# Side-chain changes in a minibinder against a Pseudactinotalea DUF4262 protein

The starting design was a 65-residue minibinder of helices and strands, seated mostly against loops of its target, a DUF4262 domain-containing protein from Pseudactinotalea.

Starting design: QSEEYKIYFNLKSERIREKFREQYPELYEKYKDYFDQDFELPEDYELVFPVNLGGDNIYLVRKIR

Target: MATDRYLRSMLEKVEKFGWGLVHVGESCSEPGCENEHEGEEPPFTYTVGLAGWGHPELLVHGLTAAEAEPLLNDLGERIKRGQSFVHGQALGCEHCEAELMFTRVLDTSDLVVLGQLYADECQALQVVWQDWQHRYPWDKGYNRWRFPQQLAGLPPMELRV

Predicted starting complex, target first:
Amino acid sequence: MATDRYLRSMLEKVEKFGWGLVHVGESCSEPGCENEHEGEEPPFTYTVGLAGWGHPELLVHGLTAAEAEPLLNDLGERIKRGQSFVHGQALGCEHCEAELMFTRVLDTSDLVVLGQLYADECQALQVVWQDWQHRYPWDKGYNRWRFPQQLAGLPPMELRV
Amino acid sequence: QSEEYKIYFNLKSERIREKFREQYPELYEKYKDYFDQDFELPEDYELVFPVNLGGDNIYLVRKIR
């Protein structure tokens, strides 16, 4: 549960900048951190406030706060300018030929700040990034040990049992 | 035949089943009788990921060859 002070600070960011970011699981981003991180779970970051632009919130797994912040802020700016993204949509990168894939977040209960600020019915999309070989986590050969990107919903493919 | 990927459901809570119904109504109707599966990794398949939902899981497996 986030404190009232934290929630008020987040709402100020939403008011001033259009959205804020919540970084989870990143406890040691300082230079010179010598210990292996005690958290075995990879970090995740999500937006707060994109609903005010008529868009689902965004979630990214497996990136540090330093990596997630420019990514999500760039996408937020695109949404502010009137772009929207949906489940199954790919977005290309100009410089790296990598893609992002947007997937529906099945359960937002881990996005606790959204629950505290916007009740239980928030919507979110996960921003799924590719490894260095431009593979998504569901692609054959994805290096999940080097790139432990959790999935919060189903891949955008036809699935069979 | 398309046995490249398979999906298995271990959705025990009604809360998660309802979220799945809301988001994937066609898949829900297709598989609603199979939400409490005992997952065993099939021979010649590897686990891609579980979608971890607070104790409930959806397992995606991919054929190795």

The binder's first helix lay along target Arg104, Leu106 and Asp107, and its first strand ran beside the target's C-terminal tail. Binder Val48 and Phe49 covered target Trp138, Leu151 and Pro155, while binder Arg62 hydrogen-bonded to the backbone of target Trp138. All structures and binding outcomes described here were predicted, with no experimental measurements behind them. Each variant was compared with the parent sequence, meaning the best design up to that point.

## K6R and Q23E

Predicted binding under K6R and Q23E was preserved, and the parent sequence was kept. Binder position 6 stayed peripheral. Binder Glu23 rested on target Arg104 and Leu106 as glutamine had, but lacked the amide hydrogen bond to the Leu106 backbone. New polar contacts from binder Tyr24 and Lys30 may have compensated.

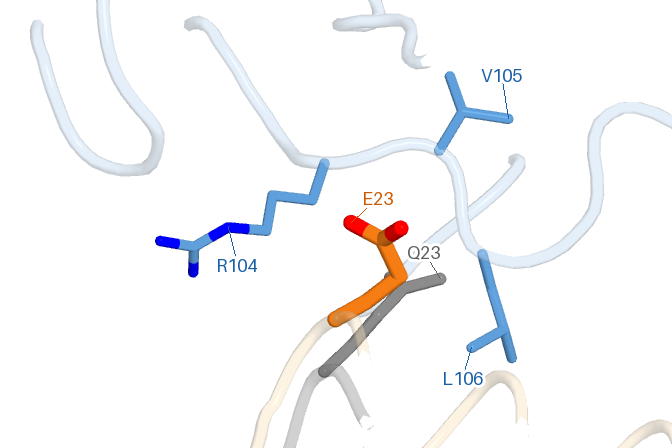
Q23E beside target Arg104 and Leu106, with the old side chain gray, the new one orange and target residues blue. Dashes in these pictures mark polar contacts in a single prediction; some don't hold up in repeat predictions, and the text doesn't count them.

## E22K and F49Y

With E22K and F49Y, modelled engagement was enhanced, and both were carried forward. Binder position 22 made no steady contact either way. Binder Phe49 had touched target Leu151 and Pro155; tyrosine kept Leu151, reached target Arg144, Gln149 and Gln150, and hydrogen-bonded to the Gln149 backbone. Its hydroxyl plausibly suited this polar patch, although the change was not tested alone.

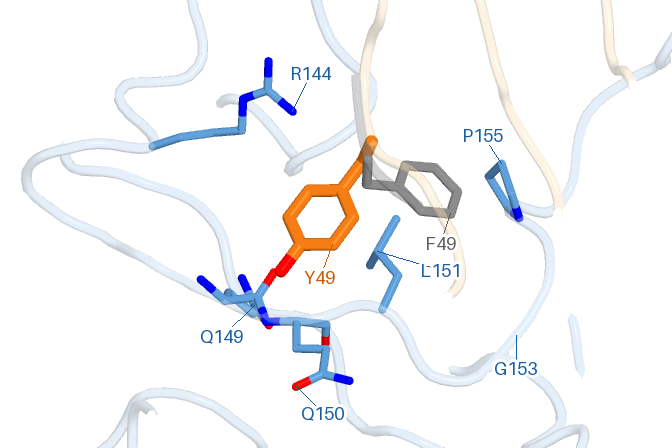
F49Y among target Arg144, Gln149, Leu151 and Pro155.

## I7E and K22R

I7E and K22R were expected to weaken binding greatly and were discarded. No reliable bound arrangement emerged. Binder Ile7 had lain against target Leu159 and paired backbones with target Arg160, whereas binder Lys22 had no steady partner. A charge entering that nonpolar contact was the likelier cause.

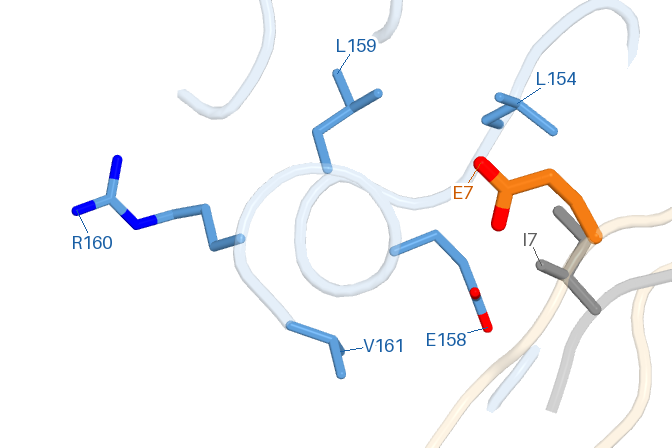
I7E near target Leu154, Leu159 and Arg160.

## I7H and V51A

Computed binding under I7H and V51A was severely impaired, and the parent sequence stood. The binder could not be placed with confidence. Its Ile7 and Val51 had met target Leu159 and Leu151, respectively, so a polar ring and a shortened side chain may each have disrupted hydrophobic packing.

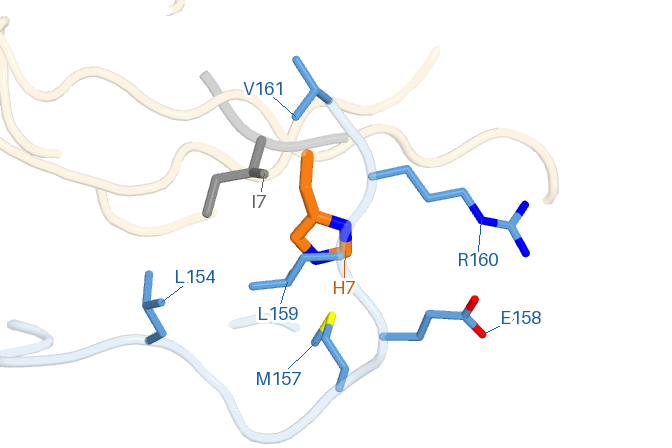
I7H, overlaid on the parent pose, near target Leu154 and Leu159.

## Y49E

When the binder took on Y49E, its predicted engagement was enhanced, and the change was adopted. Tyrosine's contacts with target Arg144, Gln149, Gln150 and Leu151 gave way to a salt bridge with Arg144. As a lone change, this suggested that a complementary charge was worth more here than broad aromatic contact.

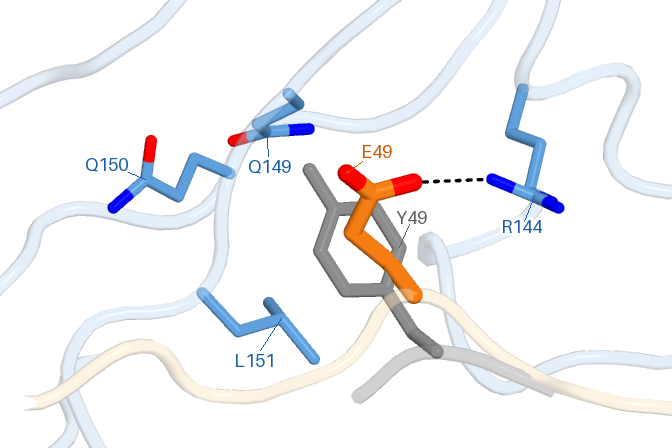
Y49E beside target Arg144, Gln149 and Leu151.

## K19R and V48Y

K19R and V48Y were expected to weaken binding substantially and were not kept. Binder Lys19 had leaned on target Asp107, whereas arginine only grazed target Leu106 and Thr108. Binder Tyr48 traded valine's packing against target Trp138 for a hydrogen bond to the target Pro137 backbone. Either larger side chain may have fitted poorly.

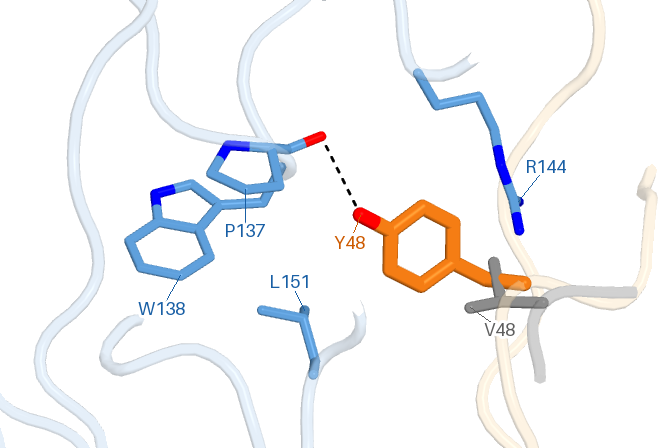
V48Y near target Pro137 and Trp138, with the old binder overlaid on the new pose.

## E49R and N52W

Predicted binding under E49R and N52W was greatly impaired, and both were dropped. No dependable complex was obtained. Binder Arg49 replaced the partner of target Arg144 with a like charge, a plausible source of repulsion. Tryptophan also added bulk where binder Asn52 had only brushed target Gln150 and Leu151.

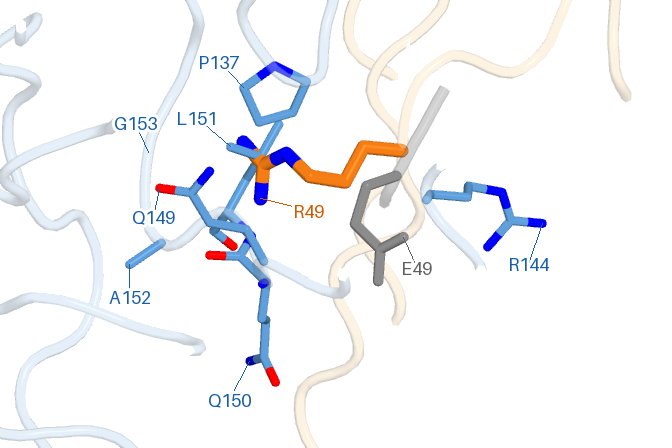
E49R, overlaid on the parent pose, near target Arg144 and Gln150.

## R62A

With R62A, modelled engagement was severely impaired, so arginine stayed. Binder Arg62 had hydrogen-bonded to the backbones of target Trp138 and Asp139 and lain against target Lys140. Alanine has no side-chain donors, and the variant found no convincing pose, suggesting that arginine anchored the binder to this loop.

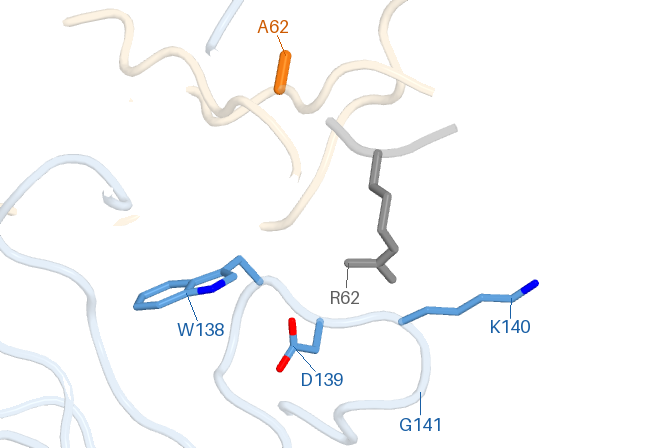
R62A, overlaid on the parent pose, beside target Trp138, Asp139 and Lys140.

## E3F and R62K

E3F and R62K were expected to weaken binding sharply and were set aside. The binder's placement was again uncertain. Its Glu3 had scarcely reached target Arg160, making the loss of binder Arg62 the likelier cause. Lysine keeps the charge but lacks the broad guanidinium group that can span neighbouring backbone carbonyls.

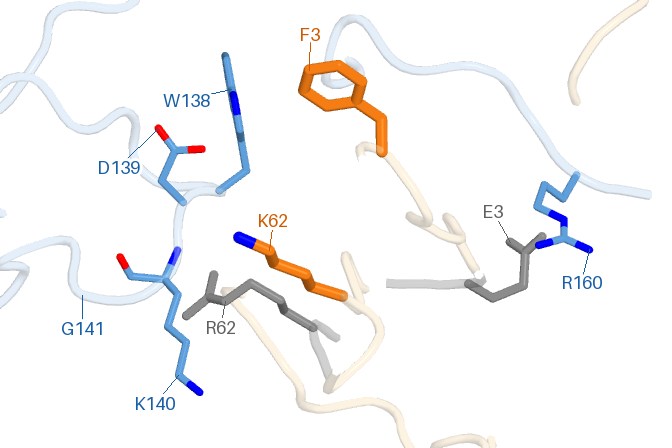
R62K and E3F with target Trp138, Asp139, Lys140 and Arg160.

## Y8F and Y24F

Computed binding under Y8F and Y24F was improved, and both entered the parent sequence. Binder position 8 had no steady contact, and position 24 stayed against target Arg104 and Leu106. Elsewhere, binder Tyr5 gained backbone pairing with target Arg160, and binder Leu27 met target Leu154. The local contacts did not explain why removing the hydroxyls helped.

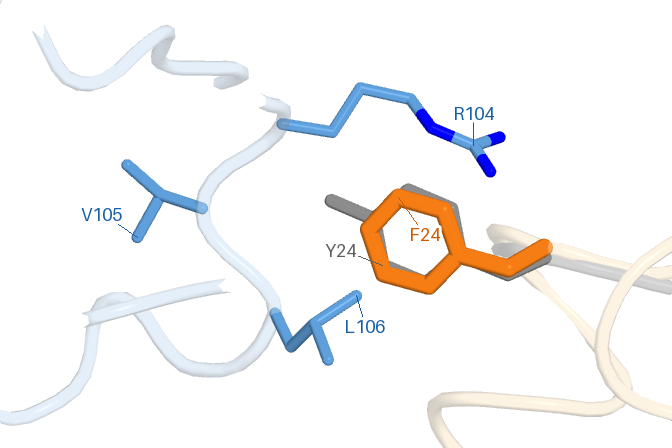
Y24F beside target Arg104, Val105 and Leu106.

## E49Y and P50Q

Once the binder took on E49Y and P50Q, predicted engagement was greatly impaired, and neither was kept. Binder Tyr49 gave up the salt bridge to target Arg144 and settled against target Trp138, Leu151 and Pro155. Binder Gln50 lost proline's slight contact with Leu151. The pose shifted, perhaps partly because proline had stiffened the loop.

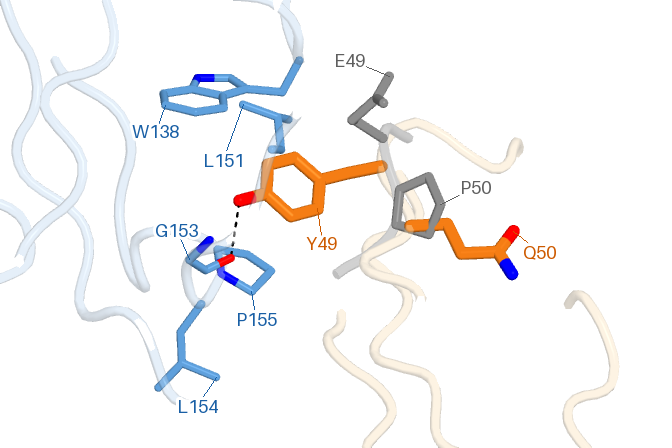
E49Y and P50Q near target Trp138 and Leu151, with the old binder overlaid on the new pose.

## D38P and L60E

D38P and L60E were expected to weaken binding severely and were rejected. No trustworthy pose resulted. Binder Leu60 had rested on target Pro155, a nonpolar ring probably ill suited to a carboxylate. Binder Asp38 had no steady target contact, but proline there could have strained the fold.

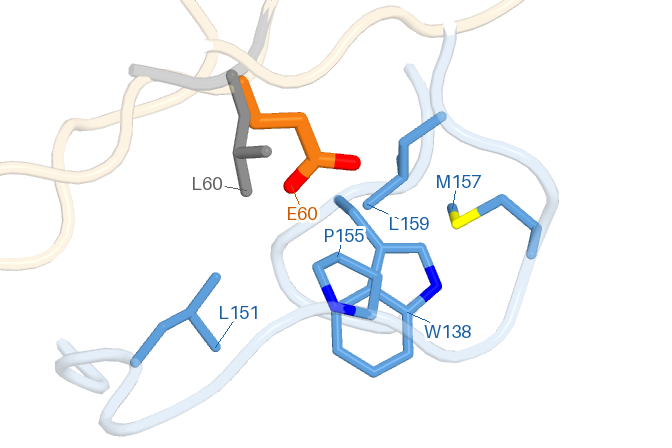
L60E, overlaid on the parent pose, near target Leu151, Pro155 and Leu159.

## E26D and L60V

Modelled binding under E26D and L60V was improved, and both were carried forward. Each shorter side chain kept its predecessor's role: binder Asp26 formed a salt bridge with target Arg104, and binder Val60 sat against target Pro155. Binder Arg62 gained packing against target Asp139, possibly reflecting a closer fit.

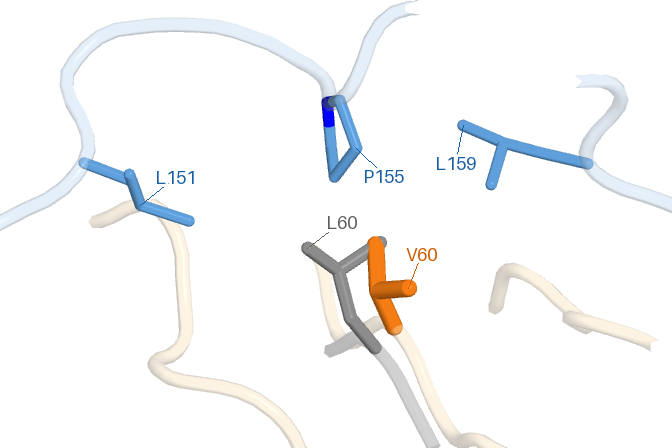
L60V among target Leu151, Pro155 and Leu159.

## Q1S

With Q1S, predicted engagement was preserved, and the parent sequence was retained. Neither residue at the binder's N-terminus held a steady target contact. Binder Arg62 lost its packing against target Asp139, apparently at little cost.

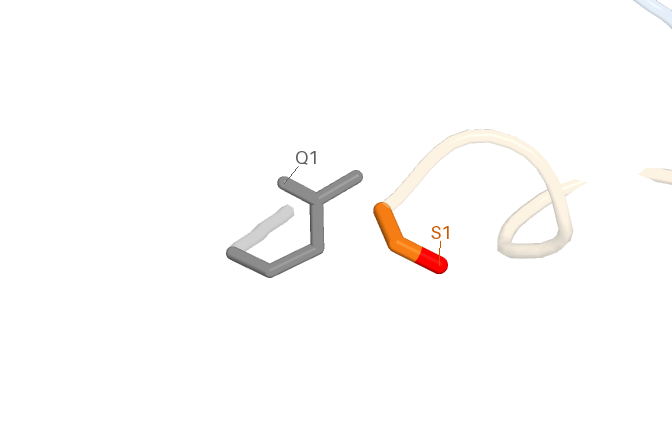
Q1S, with the old binder overlaid on the new pose and no target residue close enough to draw.

## K6Y and N57P

K6Y and N57P were expected to weaken binding and were not adopted. Binder Tyr6 lay against target Arg160, which lysine had only skimmed, but binder Ile7 lost target Val161. Binder position 57 remained without a steady partner; proline, lacking a backbone amide hydrogen, may have disturbed its strand.

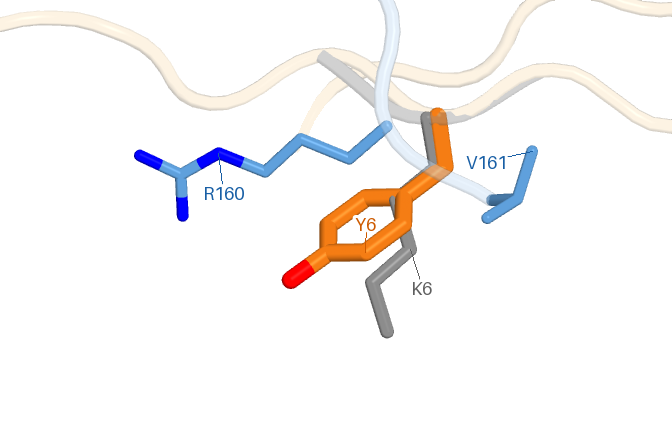
K6Y beside target Arg160 and Val161.

## L27H and R62K

Predicted binding under L27H and R62K was severely impaired, leaving the parent sequence in place. No well-defined complex emerged. Histidine put a polar ring where binder Leu27 had met target Leu154, and lysine again replaced the arginine holding the target Trp138 and Asp139 backbones. Either could have contributed.

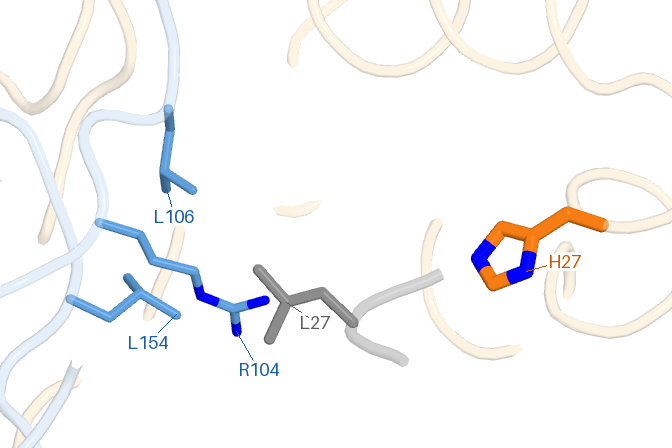
L27H, overlaid on the parent pose, near target Arg104, Leu106 and Leu154.

## D26E and E46D

With D26E and E46D, computed engagement was preserved, and the parent sequence stood. Binder Glu26 kept the salt bridge to target Arg104, while binder Asp46 lost only a marginal contact with target Lys140. Either acid therefore seemed adequate at position 26, hinting that L60V had mattered more in the earlier pair.

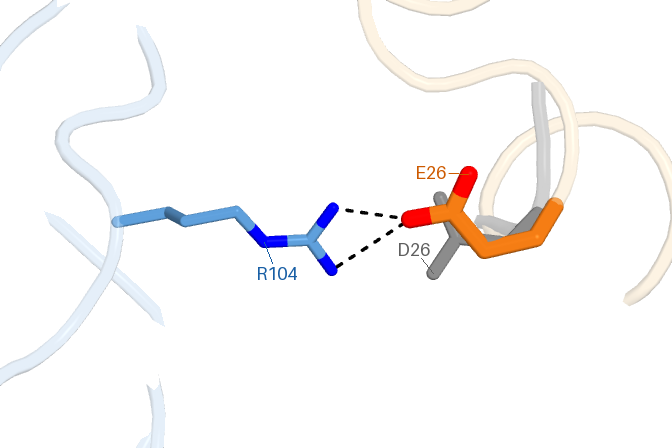
D26E beside target Arg104.

## K6E and E49F

K6E and E49F were expected to weaken binding greatly and were discarded. Binder Glu6 made fuller contact with target Arg160. Binder Phe49 touched target Gln150 and Leu151 but could not pair electrostatically with target Arg144, and binder Arg15 lost its salt bridge to target Asp107. The new packing apparently did not make up for these charge pairs.

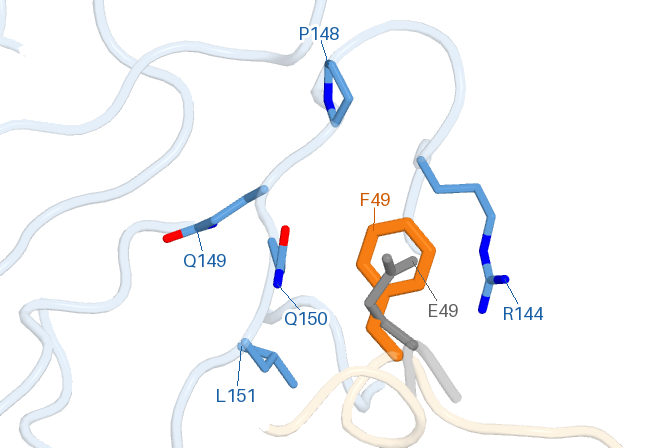
E49F near target Arg144, Gln150 and Leu151.

## E49R and L53N

Modelled binding under E49R and L53N was greatly impaired, and neither was retained. Binder Glu49 had engaged target Arg144 and Leu151, and binder Leu53 had lightly touched target Leu106 and Asp107; neither replacement held a steady contact. Binder Arg15, Lys19 and Phe20 also lost contacts with the latter patch. Repulsion from Arg144 was again plausible but not isolated.

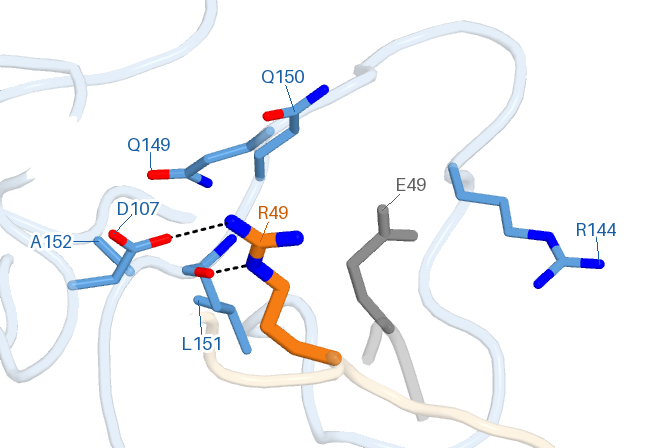
E49R with target Asp107, Arg144 and Leu151.

## The final design and what the target favored

The best design carried Y8F, E22K, Y24F, E26D, F49E and L60V. It was predicted to bind far better than the starting design, with a confidently modelled interface.

Final design: QSEEYKIFFNLKSERIREKFRKQFPDLYEKYKDYFDQDFELPEDYELVEPVNLGGDNIYVVRKIR

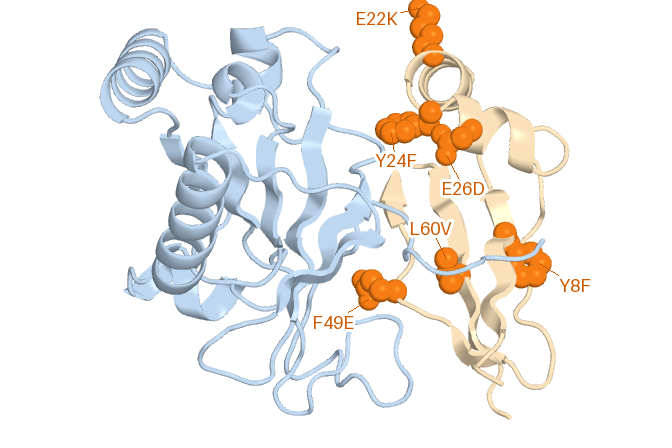
The final complex, with the target pale blue, the binder pale orange and side chains that differ from the start as orange spheres.

The predictions most clearly favored two polar features, each supported by a lone change: binder Glu49 opposite target Arg144, and binder Arg62 against the backbone of target Trp138 and Asp139. Further salt bridges joined binder Arg15 to target Asp107, binder Lys30 to target Glu158, and either acid at binder position 26 to target Arg104.

Around these, the predictions favored nonpolar side chains, although that evidence came from paired changes. Binder Ile7 and Leu27 covered target Leu154, with binder Tyr5 and Ile7 also pairing along the target's tail. Binder Phe20 and Phe24 met target Leu106, and compact valines at binder positions 48, 51 and 60 met target Trp138, Leu151 and Pro155, respectively.

The predictions disfavored replacing binder Arg62, even with lysine, and exchanging binder Glu49 for an aromatic or positive residue. Variants that put polar or charged side chains at binder positions 7, 27 or 60, or introduced prolines, also fared poorly.